User: How can a minibinder satisfy the backbone hydrogen bonds of a strand while covering nonpolar side chains bordered by charges? That is the problem at this site on an HK97 gp10 family phage protein from Ilumatobacter.

Target: MKLLFTHFVDSLPADIEANLARAVVTGLDAATELVADGRNETHTSAIDSGLRVNQGLTSLNGAEVRVSGTDRFSTLEISVPWSEPDTGTSKLWAATRFASVVADEVRLAA

Starting binder: MARRRRRYKGLSPEEIREMEEFAERIAEKKRKRGYKHSNDFRVALEDEEGNIQLKGFVIDSLPPDASEEDRKKFEKFAKLLEESLRENAKAA

Expert: The binder lays its first strand along target residues Lys2 to Thr6, while a loop and its third helix meet the target helix around Trp93. All structures and outcomes here come from computational prediction, not from measurement.

User: With the binder replacements Arg42→Glu, Glu46→Leu, Val58→Ile and Phe77→Tyr, where does binding stand relative to the start?

Expert: It is predicted to be ahead, and this becomes the working design. Leu46 gives up a salt bridge to target Lys2 but keeps their backbone pairing and adds contact with target Leu4. The larger Ile58 reaches target Leu92. Glu42 loses backbone pairing with target Thr6, and Tyr77 makes no lasting contact. Added nonpolar contact plausibly outweighs the losses.

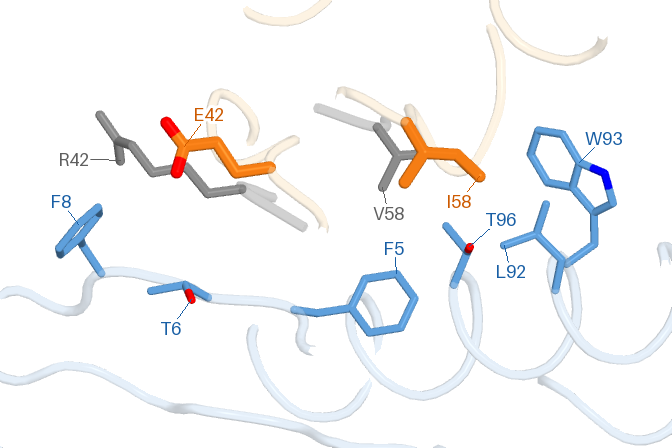
Val58→Ile and Arg42→Glu, old side chains gray and new orange, with target residues including Phe5, Thr6, Leu92 and Trp93 in blue. Only one of the repeated predictions is pictured each time, with dashes for its possible hydrogen bonds; only those that persist from model to model count as bonds in the text.

User: Rank Val43→Ala, Asp60→Ser, Glu82→Arg and Leu85→Gln against the working design: which binds more strongly?

Expert: The working design, by a wide predicted margin. The variant cannot be placed reliably. Val43 covers target Phe5, and Leu85 covers target Leu3, Trp82 and Leu92, so smaller or polar substitutes may leave those surfaces exposed.

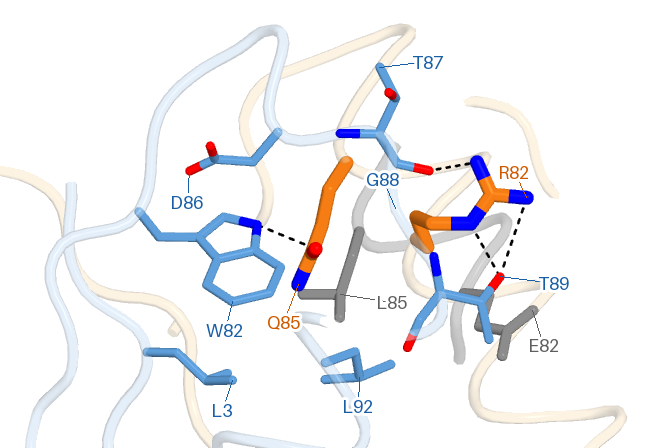
Glu82→Arg and Leu85→Gln with target Leu3, Trp82, Thr89 and Leu92.

User: Is complex formation favored or disfavored by Ala2→Ser, Phe41→His and Gln53→Ile?

Expert: Favored in the prediction, and all three carry forward. Gln53 only grazes target Met1, whereas Ile53 rests against it, a nonpolar match that may explain the gain. Binder positions 2 and 41 make no consistent contact in either design.

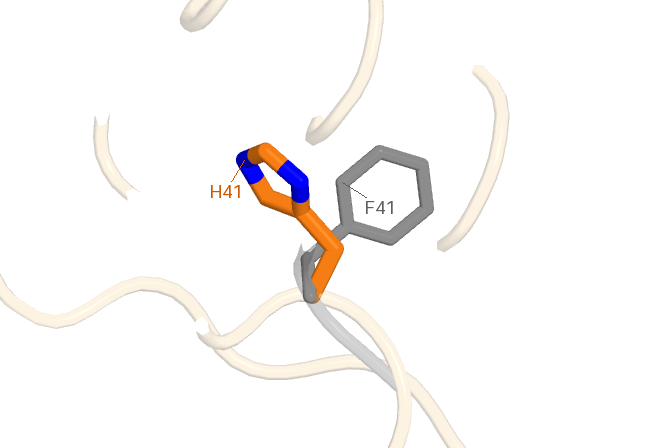
Phe41→His, with no target residue close enough to draw.

User: Do Asn39→Glu, Asp40→Tyr and Asp60→Met leave the target bound more firmly?

Expert: No, far less firmly, as modelled. Met60 touches target Trp93 and Thr96 but forfeits the salt bridge to target Arg97, probably a poor exchange. Binder positions 39 and 40 also lose their faint contact with target His7.

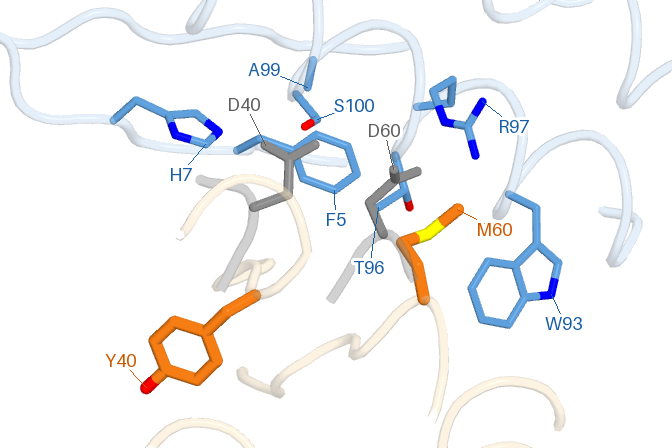
Asp60→Met and Asp40→Tyr with target His7, Trp93, Thr96 and Arg97.

User: Where does a design with Asp40→Asn, Leu45→Trp, Ile59→Gln and Glu82→Gln stand?

Expert: Far behind the working design in predicted binding. Leu45 meets target Met1 and Trp82; Trp45 leaves Met1 for target Leu3 and Leu92. Target Trp93 loses its hydrogen bond from binder position 82 and its contact with binder Ile58. The bulky ring may unsettle the surrounding fit.

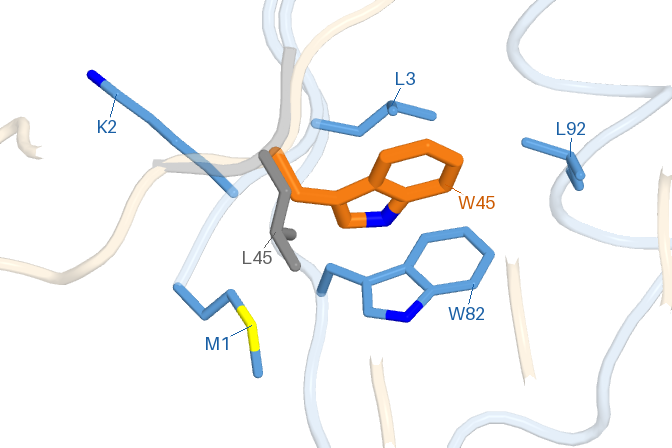
Leu45→Trp with target Met1, Leu3, Trp82 and Leu92.

User: Which binds more strongly, the working design or one with Asp40→Leu, Leu45→Lys, Glu48→Gln and Lys90→Arg?

Expert: The working design is predicted to be much stronger, and no dependable complex emerges for the variant. Lys45 would bring a charge to where leucine meets target Met1 and Trp82, and burying an unpaired charge is usually costly.

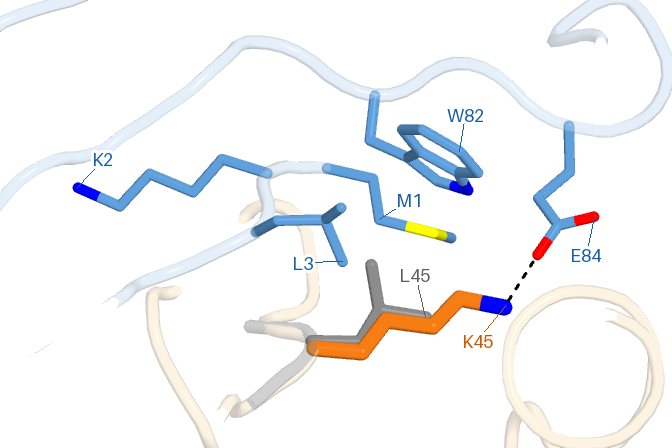
Leu45→Lys with target Met1, Leu3, Trp82 and Glu84.

User: Do Asp40→His, Leu46→Asp, Ala78→Tyr and Leu85→Val favor or disfavor the complex?

Expert: They heavily disfavor it in the prediction, leaving its arrangement uncertain. Asp46 would remove nonpolar cover from target Leu4, Tyr78 may crowd target Trp93 where alanine fits, and Val85 may be too short to span target Leu3, Trp82 and Leu92.

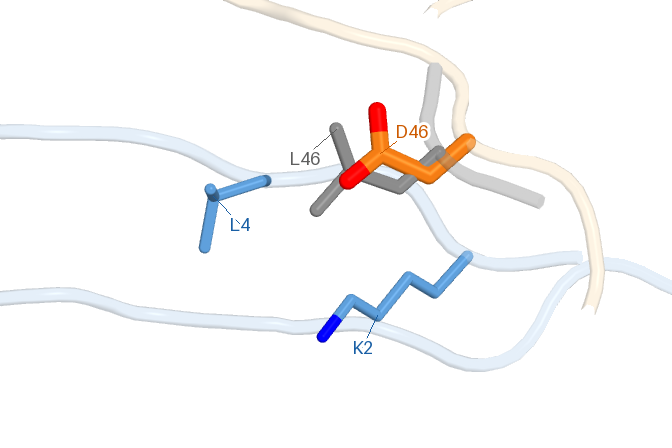
Leu46→Asp with target Lys2 and Leu4.

User: Is the target held more firmly with Ala44→Ile, Leu45→Trp, Ile58→Met and Glu82→Ser?

Expert: No, the expected hold is far weaker. With no trustworthy placement, only the old contacts offer clues. Trp45 may overfill the space beside target Met1 and Trp82, while Ser82 probably lacks the reach for glutamate's hydrogen bond to target Trp93.

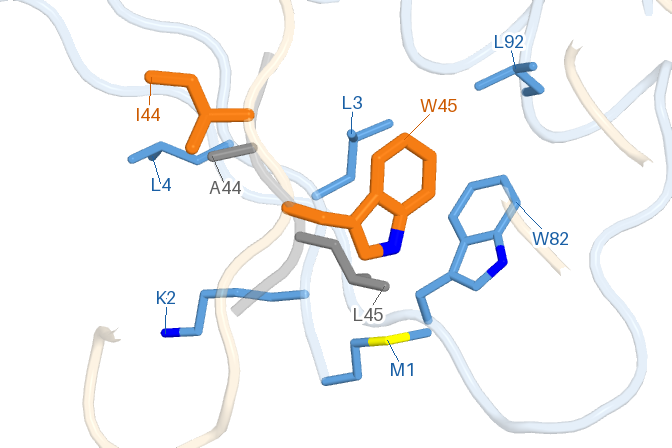
Leu45→Trp and Ala44→Ile with target Met1, Leu3, Leu4 and Trp82.

User: Where do Lys36→Trp, Leu45→Glu, Glu82→Ser and Leu85→Ala leave the binder?

Expert: Far behind in computed binding, with no settled position on the target. Both original leucines lean on target Trp82, so making one charged and truncating the other probably dismantles a shared nonpolar cluster.

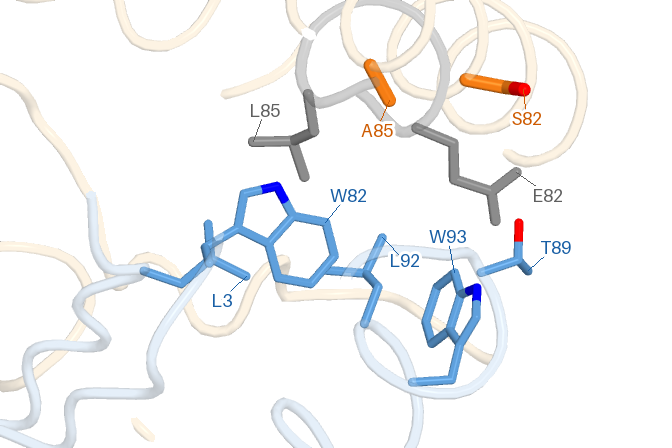
Leu85→Ala and Glu82→Ser, laid onto the earlier design's pose, with target Leu3, Trp82, Leu92 and Trp93.

User: Rank Gly10→Lys, Ala44→Arg, Ala78→Gly and Ser84→Thr against the working design.

Expert: The variant appears stronger in the prediction and becomes the working design. Arg44 keeps the backbone pairing with target Leu4 and adds a hydrogen bond to target Thr6. Elsewhere, binder Asp40 gains a salt bridge to target Arg107, and binder Tyr8 meets target Met1. These gains may offset losses at target Trp93, which Gly78 hardly reaches and binder Glu82 no longer hydrogen-bonds. Lys10 and Thr84 make no lasting contact, and no single replacement can be credited.

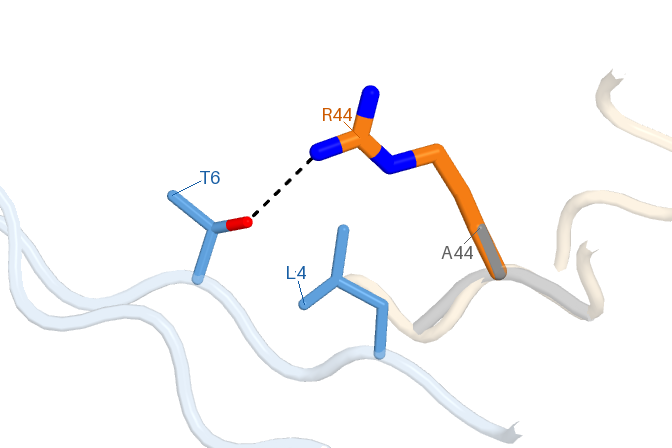
Ala44→Arg with target Leu4 and Thr6.

User: Is complex formation favored or disfavored by Val43→Phe, Leu45→Phe and Ile58→Leu?

Expert: Strongly disfavored, as computed. Both rings retain their predecessors' partners, but Leu58 loses target Thr96, binder Tyr8 leaves target Met1, and binder Glu82 leaves target Leu92. Extra bulk on the strand may shift the rest of the binder.

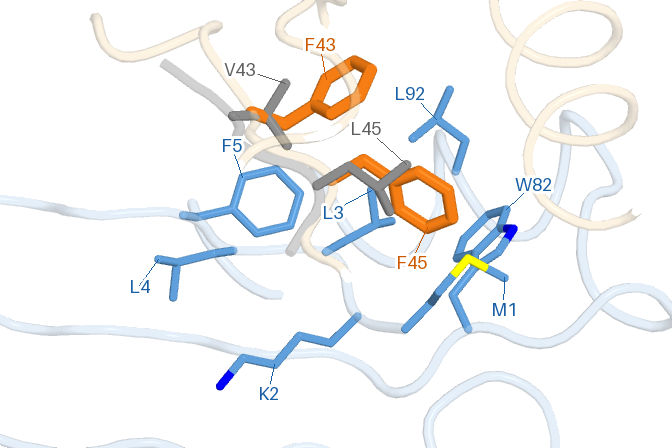
Leu45→Phe and Val43→Phe with target Met1, Leu3, Phe5 and Trp82.

User: Do His37→Phe, Val43→Phe and Leu45→Phe give a firmer hold than the working design has?

Expert: No, a much looser one is predicted. Phe37 gains contact with target Asp104 and Leu108, and Phe45 reaches target Leu92. However, binder Asp40 loses target His7 and Arg107, and binder Tyr8 again leaves target Met1. The recurring pair of strand phenylalanines is the likely burden.

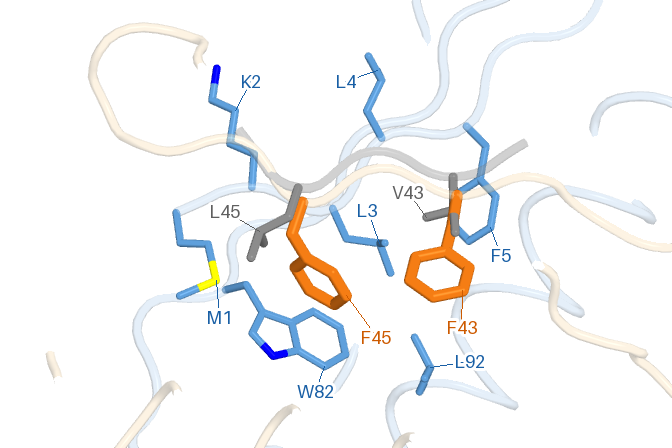
Leu45→Phe and Val43→Phe with target Leu3, Phe5, Trp82 and Leu92.

User: Where does a design with Tyr8→Val, Asp60→Ser, Arg86→Thr and Ala92→Trp stand?

Expert: Behind the working design in predicted binding. Ser60 cannot keep the salt bridge to target Arg97, and the shorter Thr86 loses hydrogen bonds to target Thr87 and Thr89. Val8 and Trp92 give up most contact with target Met1. Any of these losses could contribute.

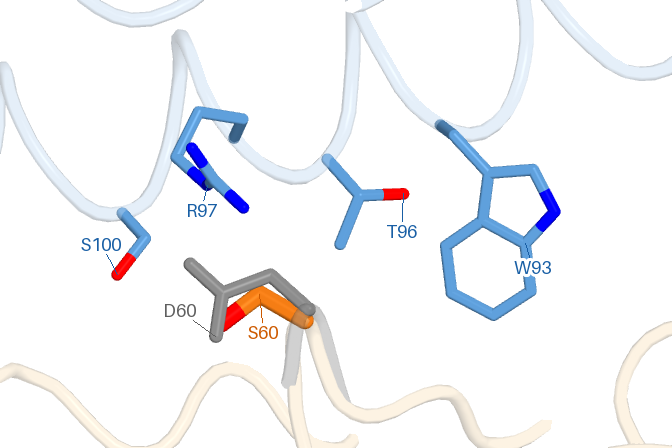
Asp60→Ser with target Trp93, Thr96, Arg97 and Ser100.

User: Which is stronger, the working design or one with Arg44→Glu, Leu45→Lys, Ser61→Glu and Ala89→Gln?

Expert: The working design is expected to bind far more strongly. The variant's docking is unresolved, but Lys45 again introduces charge beside target Met1, Leu3 and Trp82, and Glu44 may lose arginine's hydrogen bond to target Thr6.

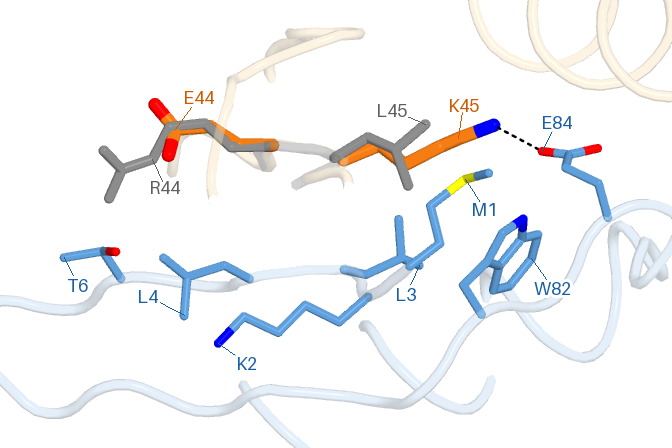
Leu45→Lys and Arg44→Glu with target Met1, Leu3, Thr6 and Trp82.

User: Do Leu45→Val, Ile58→Lys and Glu82→Met favor or disfavor binding?

Expert: They are predicted to disfavor it greatly. Val45 keeps target Met1 but loses Leu3 and Trp82, while Lys58 keeps target Thr96 but loses Leu92 and Trp93. Met82 covers that last pair at the price of a hydrogen bond to target Thr89, apparently too little compensation.

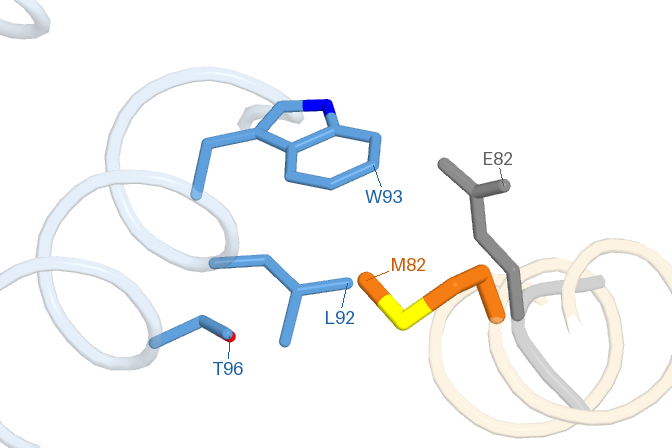
Glu82→Met, with the old binder laid onto the new pose, beside target Leu92, Trp93 and Thr96.

User: Is the target bound more firmly with Glu42→Asp, Leu46→Tyr, Asp60→Gln and Leu85→Pro?

Expert: No, far less firmly by prediction, and no reliable bound structure results. Proline may distort the binder helix where Leu85 meets target Leu3, Trp82 and Leu92, and neutral Gln60 cannot form a salt bridge with target Arg97. The effect of Tyr46 beside target Lys2 and Leu4 cannot be separated out.

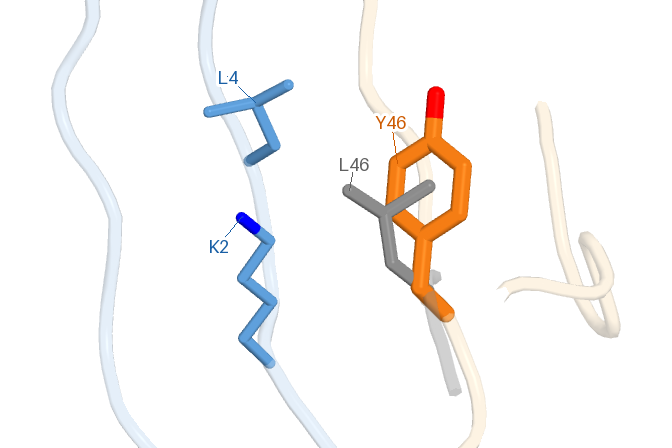
Leu46→Tyr with target Lys2 and Leu4.

User: Which design is best overall?

Expert: The one carrying Ala2→Ser, Gly10→Lys, Phe41→His, Arg42→Glu, Ala44→Arg, Glu46→Leu, Gln53→Ile, Val58→Ile, Phe77→Tyr, Ala78→Gly and Ser84→Thr. It is predicted to bind far better than the start, with a confidently modelled interface.

Final binder: MSRRRRRYKKLSPEEIREMEEFAERIAEKKRKRGYKHSNDHEVRLLDEEGNIILKGFIIDSLPPDASEEDRKKFEKYGKLLEETLRENAKAA

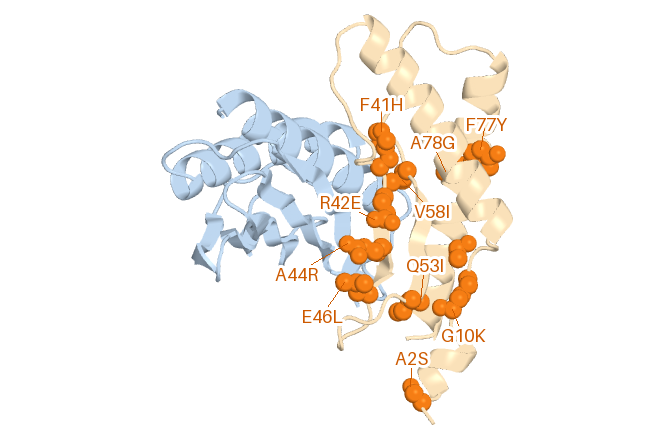
The whole final complex, target pale blue and binder pale orange, with side chains that differ from the start as orange spheres.

User: What does this target want from a binder?

Expert: The predictions favor a strand paired with target Lys2 and Leu4 through binder positions 46 and 44, supported by medium-sized aliphatic side chains. Binder Val43, Leu45 and Leu85 together cover target Met1, Leu3, Phe5 and Trp82. Leu46 covers target Leu4, Ile53 meets target Met1, and Ile58 sits against target Leu92 and Trp93.

Around that core, they favor matched polar partners: binder Asp60 with target Arg97, Asp40 with target Arg107, Arg44 with target Thr6, and Glu82 and Arg86 with target Thr89.

They argue against charge at binder positions 45 or 58, rings or smaller side chains at 43 and 45, shorter, polar or proline residues at 85, and removing the acids at 60 and 82. Because the replacements all come in groups, each preference remains an inference.